Substitutions in a minibinder against a fibronectin type III domain-containing protein

The target is a fibronectin type III domain-containing protein from Bacilli, and the binder is a minibinder of 74 residues.

Target sequence: MYGEDSTNPTPTPTPDPEDKEAPSIPTDLTASNVTETSVTLNWTASTDNKGVAGYYVYRDGQQVGQTATTNYIDKNLIAGSTYTYTVKAFDHSGNVSEHSQPLSVTTLDSTSSSKYEAWSATNIYKAGDKVSHKGQNYQAKWWTSGEEPGTEQWGPWELID

Starting design: NMIEEMIRMIEEEMSRLQMIMRALERFLKENPGASSRMKRLALRSIYSISREMYRLNSILEELEEELAKLRAAQ

Modelled complex:
Amino acid sequence: MYGEDSTNPTPTPTPDPEDKEAPSIPTDLTASNVTETSVTLNWTASTDNKGVAGYYVYRDGQQVGQTATTNYIDKNLIAGSTYTYTVKAFDHSGNVSEHSQPLSVTTLDSTSSSKYEAWSATNIYKAGDKVSHKGQNYQAKWWTSGEEPGTEQWGPWELID
Amino acid sequence: NMIEEMIRMIEEEMSRLQMIMRALERFLKENPGASSRMKRLALRSIYSISREMYRLNSILEELEEELAKLRAAQ
Repeated sequence: MYGEDSTNPTPTPTPDPEDKEAPSIPTDLTASNVTETSVTLNWTASTDNKGVAGYYVYRDGQQVGQTATTNYIDKNLIAGSTYTYTVKAFDHSGNVSEHSQPLSVTTLDSTSSSKYEAWSATNIYKAGDKVSHKGQNYQAKWWTSGEEPGTEQWGPWELID
Repeated sequence: NMIEEMIRMIEEEMSRLQMIMRALERFLKENPGASSRMKRLALRSIYSISREMYRLNSILEELEEELAKLRAAQ
């Protein structure tokens, strides 16, 4: 049966049916070269009767990319943050495996976390003032007092490197 | 001294506006089921206040510069 991943509308003639044709679940998902803003993921290749076409990479449940190889570099991450990765394999017929076992990766803390004076709830800040807070650096957009950086989307603090 | 009073009034106004912006953000976060009209009104208010914060900050900087000139001349 069907309504699933078993069929593509292009010239692949796979009507149905059972997930027996999906690739094996990727295994041994690991991380290497973890930085403040990136991570390299590696896994053991899946197997498939029709050959594995590639892999979908998920971060916190959302697809962030795909690759034809058994590694993937995720970039533009936030320092000191924890992310959960899974991978699915797919074949040339459009069959897709289940998610791999999840891998939790924590990016390194920013070395710039002490770059500026620590934010203080009792200080008054002016536009352009820079502070460090909870591993991140911020610059004030306007005069502010008592507003904690990173707690508001529309507040006085803009994240900076 | 008039300049000092104006500075204080602007700082107080910016503090009040920030409180309002925070309350609007909380409303959006805590009420995902609010009508589209209410959500758009809250967002428009946040953006309007954000523009006013930049404007008030620019005035504040000019007033502080003028105060410094006045004190240097005395």

Every structure and every outcome below was computed, not measured, so whether any of these designs really binds is unknown.

Trial 1 combined Glu25 to Trp with Ile46 to Ala, starting from the original design as the running best. The pair ranked far worse, and the original was kept. Glu25, on the binder's first helix, had lain against the target's Glu152, Gln153 and Trp154 and hydrogen-bonded to the backbone of Gln153. Ile46, on the second helix, had rested on Trp154. With both replaced, the model no longer placed the binder reliably. A likely reason is that tryptophan cannot replace glutamate's charged, hydrogen-bonding group, while alanine leaves less greasy surface for Trp154; the two effects cannot be separated.

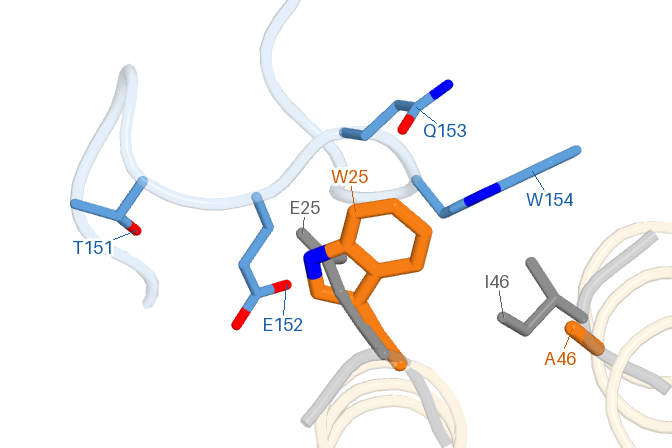
Close-up of Glu25 to Trp and Ile46 to Ala, with the old side chains in gray, the new ones in orange and the target's Thr151, Glu152, Gln153 and Trp154 in blue. The close-ups each come from a single predicted structure, whose polar contacts are dashed; only those that persist from model to model count as bonds in the text.

Trial 2 paired Met21 to Arg with Arg55 to Tyr. It ranked worse than the running best, which stayed in place. Met21, on helix 1, had sat against the target's Trp142 and Trp154. Arg21 kept Trp154, gave up Trp142 and formed a salt bridge with the target's Glu147. Nearby, the binder's Gln18 gained hydrogen bonds to Thr144 and to the backbone of Ser145, and Ser15 met Trp143, while Glu25 lost its contact with Gln153. Residue 55, on helix 2, had no steady target contact before or after. On balance these contacts do not explain the predicted loss.

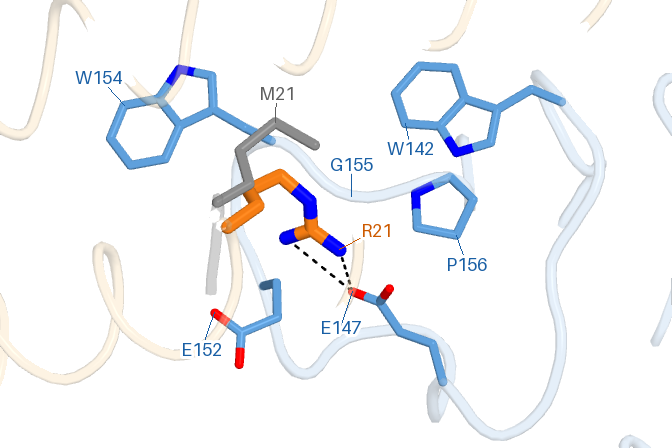
Close-up of Met21 to Arg, with the target's Trp142, Glu147, Glu152, Trp154, Gly155 and Pro156.

Trial 3 brought together Met14 to Trp and Ile46 to Val. A large loss was predicted, so the original design remained the running best. Met14, on helix 1, had touched both Trp142 and Trp143 of the target, and Ile46 had covered part of Trp154. Neither set of contacts could be read from the variant, whose placement on the target was uncertain. Tryptophan is much bulkier and more rigid than methionine, so it may not fit where Met14 lay between binder and target; valine is only slightly smaller than isoleucine.

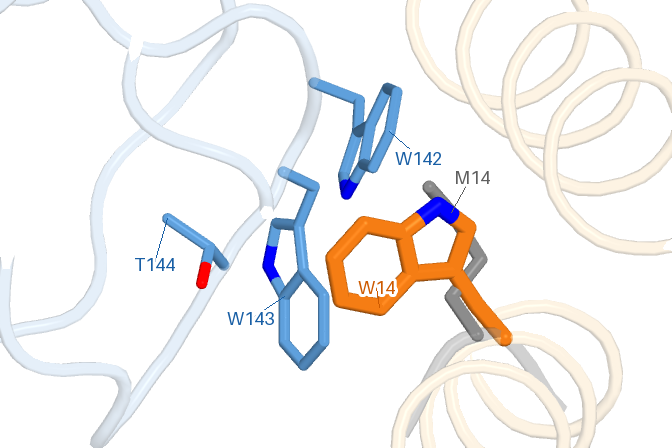
Close-up of Met14 to Trp, laid onto the earlier design's pose, with the target's Trp142, Trp143 and Thr144.

Trial 4 joined Glu11 to Leu with Glu25 to Met. This was predicted to be strongly deleterious, and the running best did not change. Both positions are on helix 1: Glu11 had leaned on Trp143, and Glu25 had held the backbone of Gln153 while lying along Glu152 and Trp154. The modelled complex lost its dependable arrangement. Methionine is greasy enough for Trp154 but lacks glutamate's charged group, which probably matters beside the exposed backbone of Gln153. Glu11 to Leu may have contributed as well.

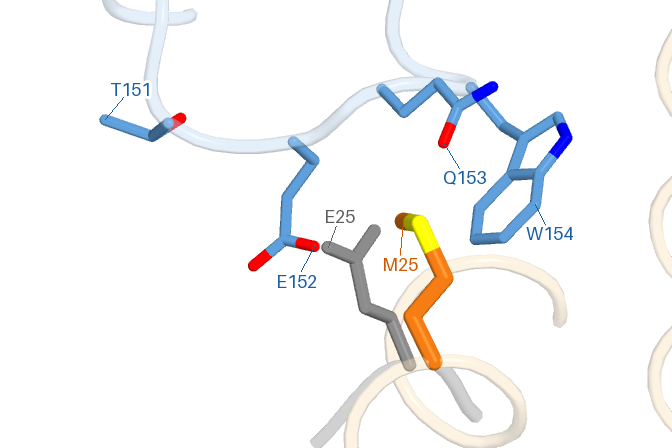
Close-up of Glu25 to Met, with the target's Thr151, Glu152, Gln153 and Trp154.

Trial 5 made two changes on helix 2, Leu43 to Met and Tyr54 to Leu. Together they ranked far worse, and the original was carried forward again. Leu43 had rested on the target's Trp154, and Met43 made only slight contact there. Tyr54 had spanned Lys141 and Trp142; Leu54 kept Trp142 but lost Lys141. A new hydrogen bond from the binder's Gln18 to Trp142 did not offset this. Leucine is smaller than tyrosine and has no aromatic ring, which may explain the lost reach to Lys141.

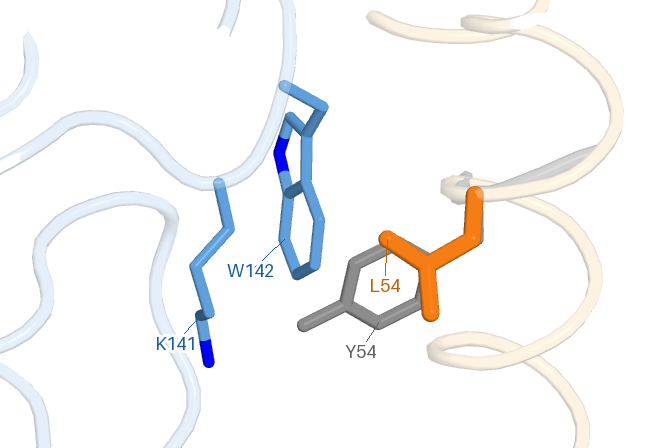
Close-up of Tyr54 to Leu, with the target's Lys141 and Trp142.

Trial 6 coupled Asn57 to Pro with Leu60 to Gln. The pair was expected to hurt binding badly, and the running best stood. Asn57, on helix 2, had lain against Trp142 and hydrogen-bonded to the backbone of Trp143; Leu60, one turn further along, had covered Trp143. No reliable interface was modelled afterwards. Proline tends to disrupt a helix when placed within it, so the damage probably went beyond the loss of asparagine's hydrogen bond. Glutamine is also more polar than leucine against an aromatic ring.

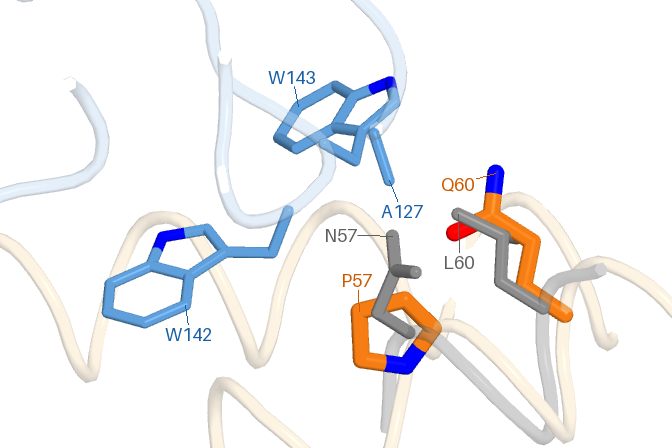
Close-up of Asn57 to Pro and Leu60 to Gln, laid onto the earlier design's pose, with the target's Ala127, Trp142 and Trp143.

Trial 7 put Met53 to Ile beside Asn57 to Leu. It ranked far worse than the running best and was set aside. Met53 and Asn57, a turn apart on helix 2, had both touched the target's Trp142, and Asn57 had also bonded to the backbone of Trp143. The variant gave no interface firm enough to interpret. Leucine is close to asparagine in size but cannot hydrogen-bond through its side chain, which is a plausible cause, though the share owed to Met53 to Ile is unknown.

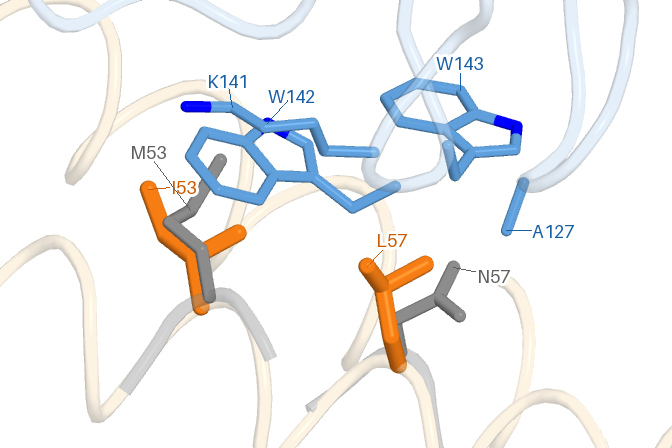
Close-up of Asn57 to Leu and Met53 to Ile, laid onto the earlier design's pose, with the target's Ala127, Lys141, Trp142 and Trp143.

Trial 8 tested Gln18 to His with Ile46 to Phe. A large predicted loss followed, leaving the original design in place. Gln18, on helix 1, had lain along the target's Glu147 and hydrogen-bonded to Glu152, while Ile46 had sat on Trp154. Those contacts could not be traced with any certainty in the variant. Histidine is polar but carries a rigid ring in place of glutamine's flexible chain, and phenylalanine is larger than isoleucine, so either may have fitted poorly.

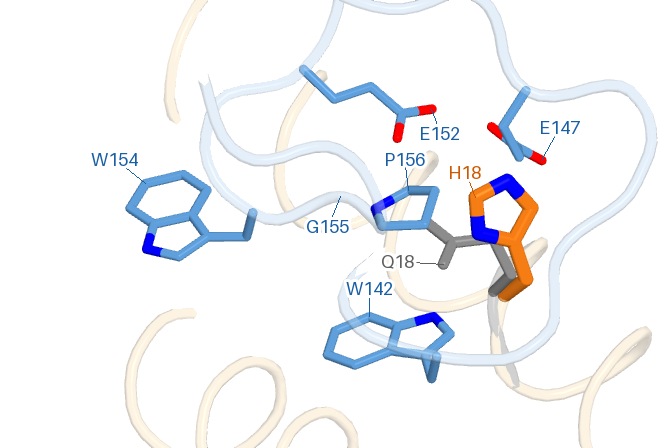
Close-up of Gln18 to His, laid onto the earlier design's pose, with the target's Trp142, Glu147, Glu152, Trp154, Gly155 and Pro156.

Trial 9 consisted of Ser50 to Gly and Glu64 to Asp, both on helix 2. It was predicted to be far worse, and the running best was unchanged. Ser50 had made only marginal contact with the target's Trp142, and Gly50 did the same. Glu64 had formed a salt bridge with Lys126, which Asp64 retained, and the binder's Arg22 moved against Glu152. The contacts therefore do not account for so large a loss. Glycine makes helices more flexible, which is one possible reason.

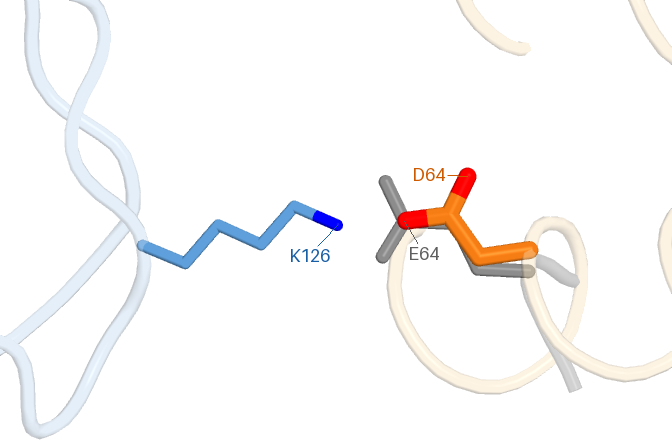
Close-up of Glu64 to Asp, with the target's Lys126.

Trial 10 combined Met21 to Arg with Ser50 to Val. This design ranked better and became the new running best. As in trial 2, Arg21 formed a salt bridge with the target's Glu147 and stayed on Trp154 but left Trp142. Val50 now lay firmly against Trp142, where Ser50 had hardly reached. Gln18 gained hydrogen bonds to Thr144 and the backbone of Ser145. There were costs: Arg22 exchanged its salt bridge with Glu147 for simple contact, Glu25 left Gln153's side, and Leu28 left Trp154. Valine's greasier side chain suits a tryptophan surface better than serine's, which may have helped, but the trial does not separate the two substitutions.

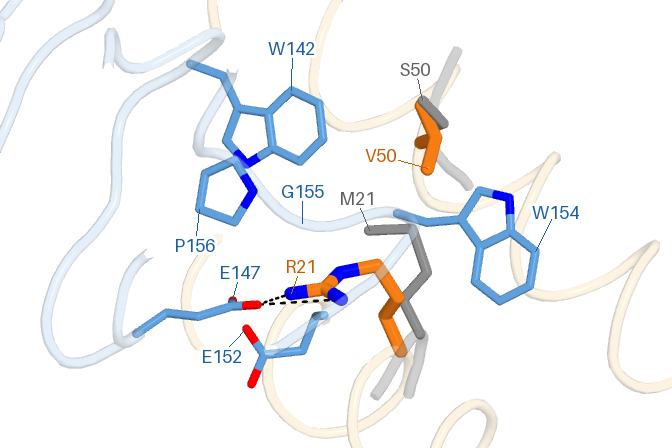
Close-up of Met21 to Arg and Ser50 to Val, with the target's Trp142, Glu147, Glu152, Trp154, Gly155 and Pro156.

Trial 11 applied Leu43 to Met and Glu64 to Lys to that new design. The result ranked worse, so the design from trial 10 was retained. Met43 still rested on the target's Trp154, as Leu43 had. Lys64 lost the salt bridge to Lys126 and only grazed Trp143, and the binder's Lys29 lost its hydrogen bond to the backbone of Thr151. The likeliest reason is charge: lysine at position 64 faces another positive residue.

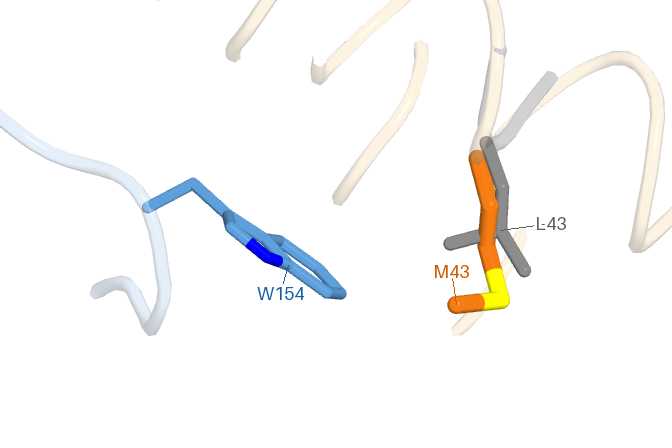
Close-up of Leu43 to Met, with the target's Trp154.

Trial 12 carried Gln18 to Trp and Glu25 to Met. It was predicted to be highly deleterious and was not carried forward. In the running best, Gln18 bonded to Thr144 and the backbone of Ser145 and lay against Glu147, while Glu25 bonded to the backbone of Gln153 and Trp154 and touched Glu152 and Trp154. The model gave no trustworthy view of either new side chain at the interface. Both substitutions replace a strongly polar group with a mostly greasy one, a probable handicap where the target offers backbone to bond with.

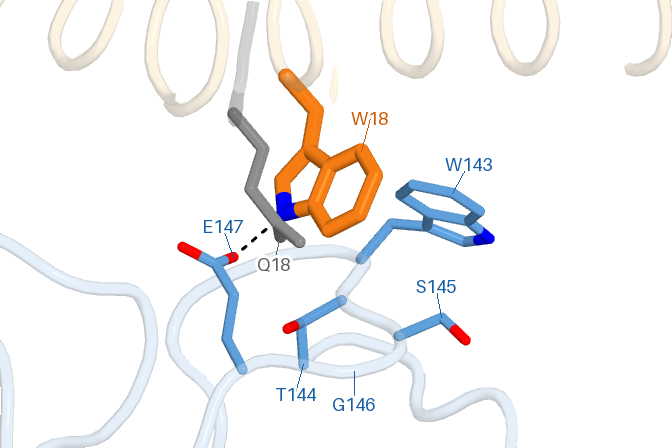
Close-up of Gln18 to Trp, with the target's Trp143, Thr144, Ser145, Gly146 and Glu147.

Trial 13 linked Gln18 to Tyr, on helix 1, with Glu64 to Leu, on helix 2. The pair ranked far worse, and the running best held. At stake were Gln18's bonds to Thr144 and the backbone of Ser145, its contact with Glu147, and Glu64's salt bridge with Lys126. None could be confirmed in the variant. Leucine has no charge to pair with Lys126; tyrosine can hydrogen-bond, but its bulky ring may not fit glutamine's place.

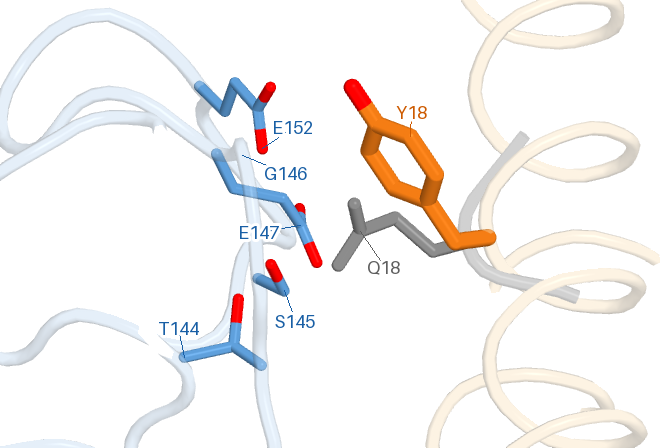
Close-up of Gln18 to Tyr, with the target's Thr144, Ser145, Gly146, Glu147 and Glu152.

Trial 14 changed two neighbours on helix 1, Glu11 to Asp and Met14 to Ile. A severe loss was predicted, and the design from trial 10 stayed on. Glu11 had been hydrogen-bonded to and resting on the target's Trp143, and Met14 had touched Trp142 and Trp143. The binder's position became too uncertain to say what replaced them. Aspartate keeps the charge but is shorter, and isoleucine is shorter and stiffer than methionine, so lost reach towards the tryptophans is a reasonable inference.

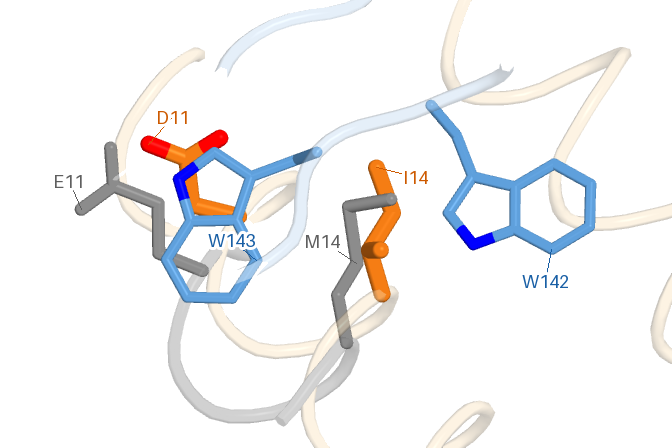
Close-up of Met14 to Ile and Glu11 to Asp, with the target's Trp142 and Trp143.

Trial 15 substituted Glu25 to Lys and Glu64 to Met. It was expected to hurt greatly, and nothing was carried forward. Glu25 had bonded to the backbone of Gln153 and Trp154 while lying near Glu152, and Glu64 had paired with Lys126. Neither arrangement survived in a form the model could support. Lysine might have been expected to attract Glu152, so charge at that one residue does not explain the result; losing glutamate's backbone bonds and the pairing with Lys126 may matter more.

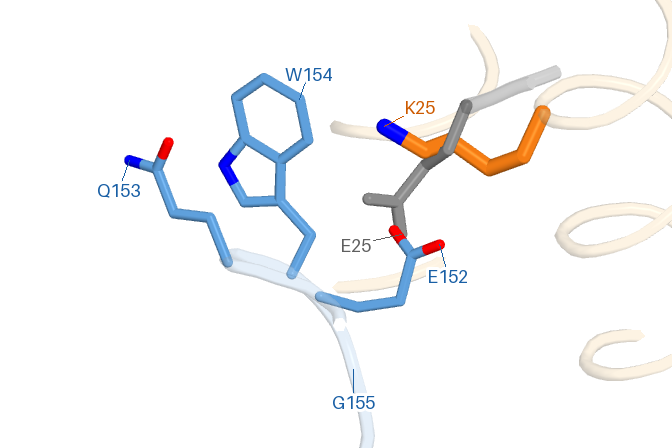
Close-up of Glu25 to Lys, with the target's Glu152, Gln153, Trp154 and Gly155.

Trial 16 introduced Tyr47 to Lys and Leu70 to Tyr, both on helix 2. It ranked better than the running best and replaced it. Lys47 stayed against the target's Trp154, as Tyr47 had, and Val50 extended its contact from Trp142 to Trp154 as well. Residue 70 had no steady target contact in either form. Lysine's long chain can lie along an aromatic ring, which may be why that contact persisted, but the predicted gain cannot be assigned to one substitution.

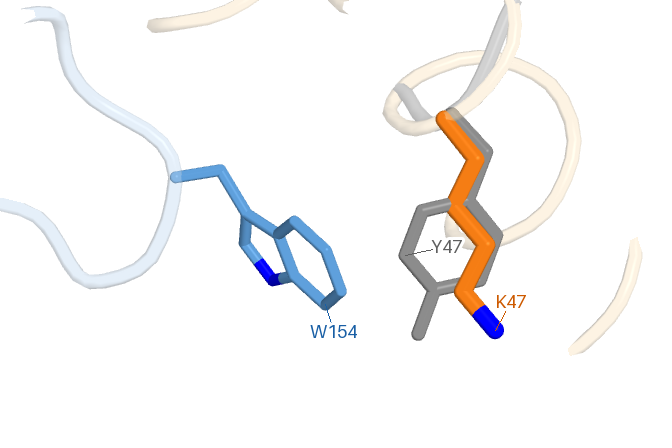
Close-up of Tyr47 to Lys, with the target's Trp154.

The design from trial 16 is the overall best, and it ranked far better than the starting design. It carries Met21 to Arg, Tyr47 to Lys, Ser50 to Val and Leu70 to Tyr.

Final design: NMIEEMIRMIEEEMSRLQMIRRALERFLKENPGASSRMKRLALRSIKSIVREMYRLNSILEELEEELAKYRAAQ

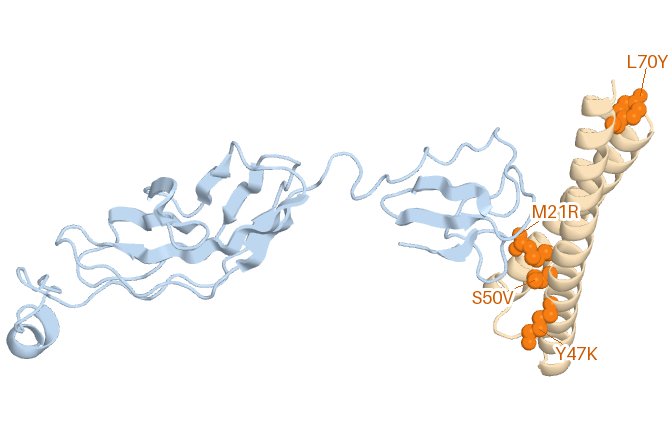
The whole final complex, with the target in pale blue, the binder in pale orange and the side chains that differ from the start as orange spheres.

This target presents three tryptophans, Trp142, Trp143 and Trp154, ringed by charged residues and accessible backbone. The predictions favor a binder that covers the tryptophans with well-fitted side chains: Met14, Val50, Met53, Tyr54, Asn57 and Leu60 around Trp142 and Trp143, and Leu43, Ile46, Lys47 and Val50 on Trp154. Position 46 seems to want isoleucine itself, since designs with alanine, valine or phenylalanine there all ranked far worse, though always alongside another substitution.

Around that core, the predictions favor polar side chains that can bond. Glutamine at 18 reaches Thr144 and the backbone of Ser145; glutamate at 25 holds the backbone of Gln153 and Trp154; asparagine at 57 holds that of Trp143. Every replacement tried at these three positions came with a large predicted loss, again in pairs. Charge should complement the target: arginine at 21 faces Glu147, lysine at 29 faces Glu152, and glutamate at 64 faces Lys126. Arginine at 21 appeared in one design that ranked worse and one that ranked better, so its value depends on its company or remains unsettled.

What the predictions advise against is greasy or bulky residues at 18 and 25, a positive or uncharged residue at 64, proline at 57 and, more tentatively, glycine at 50. Changes in length at 11 and 14 also look risky. Because every trial changed two residues, each of these lessons is a lead to be tested singly.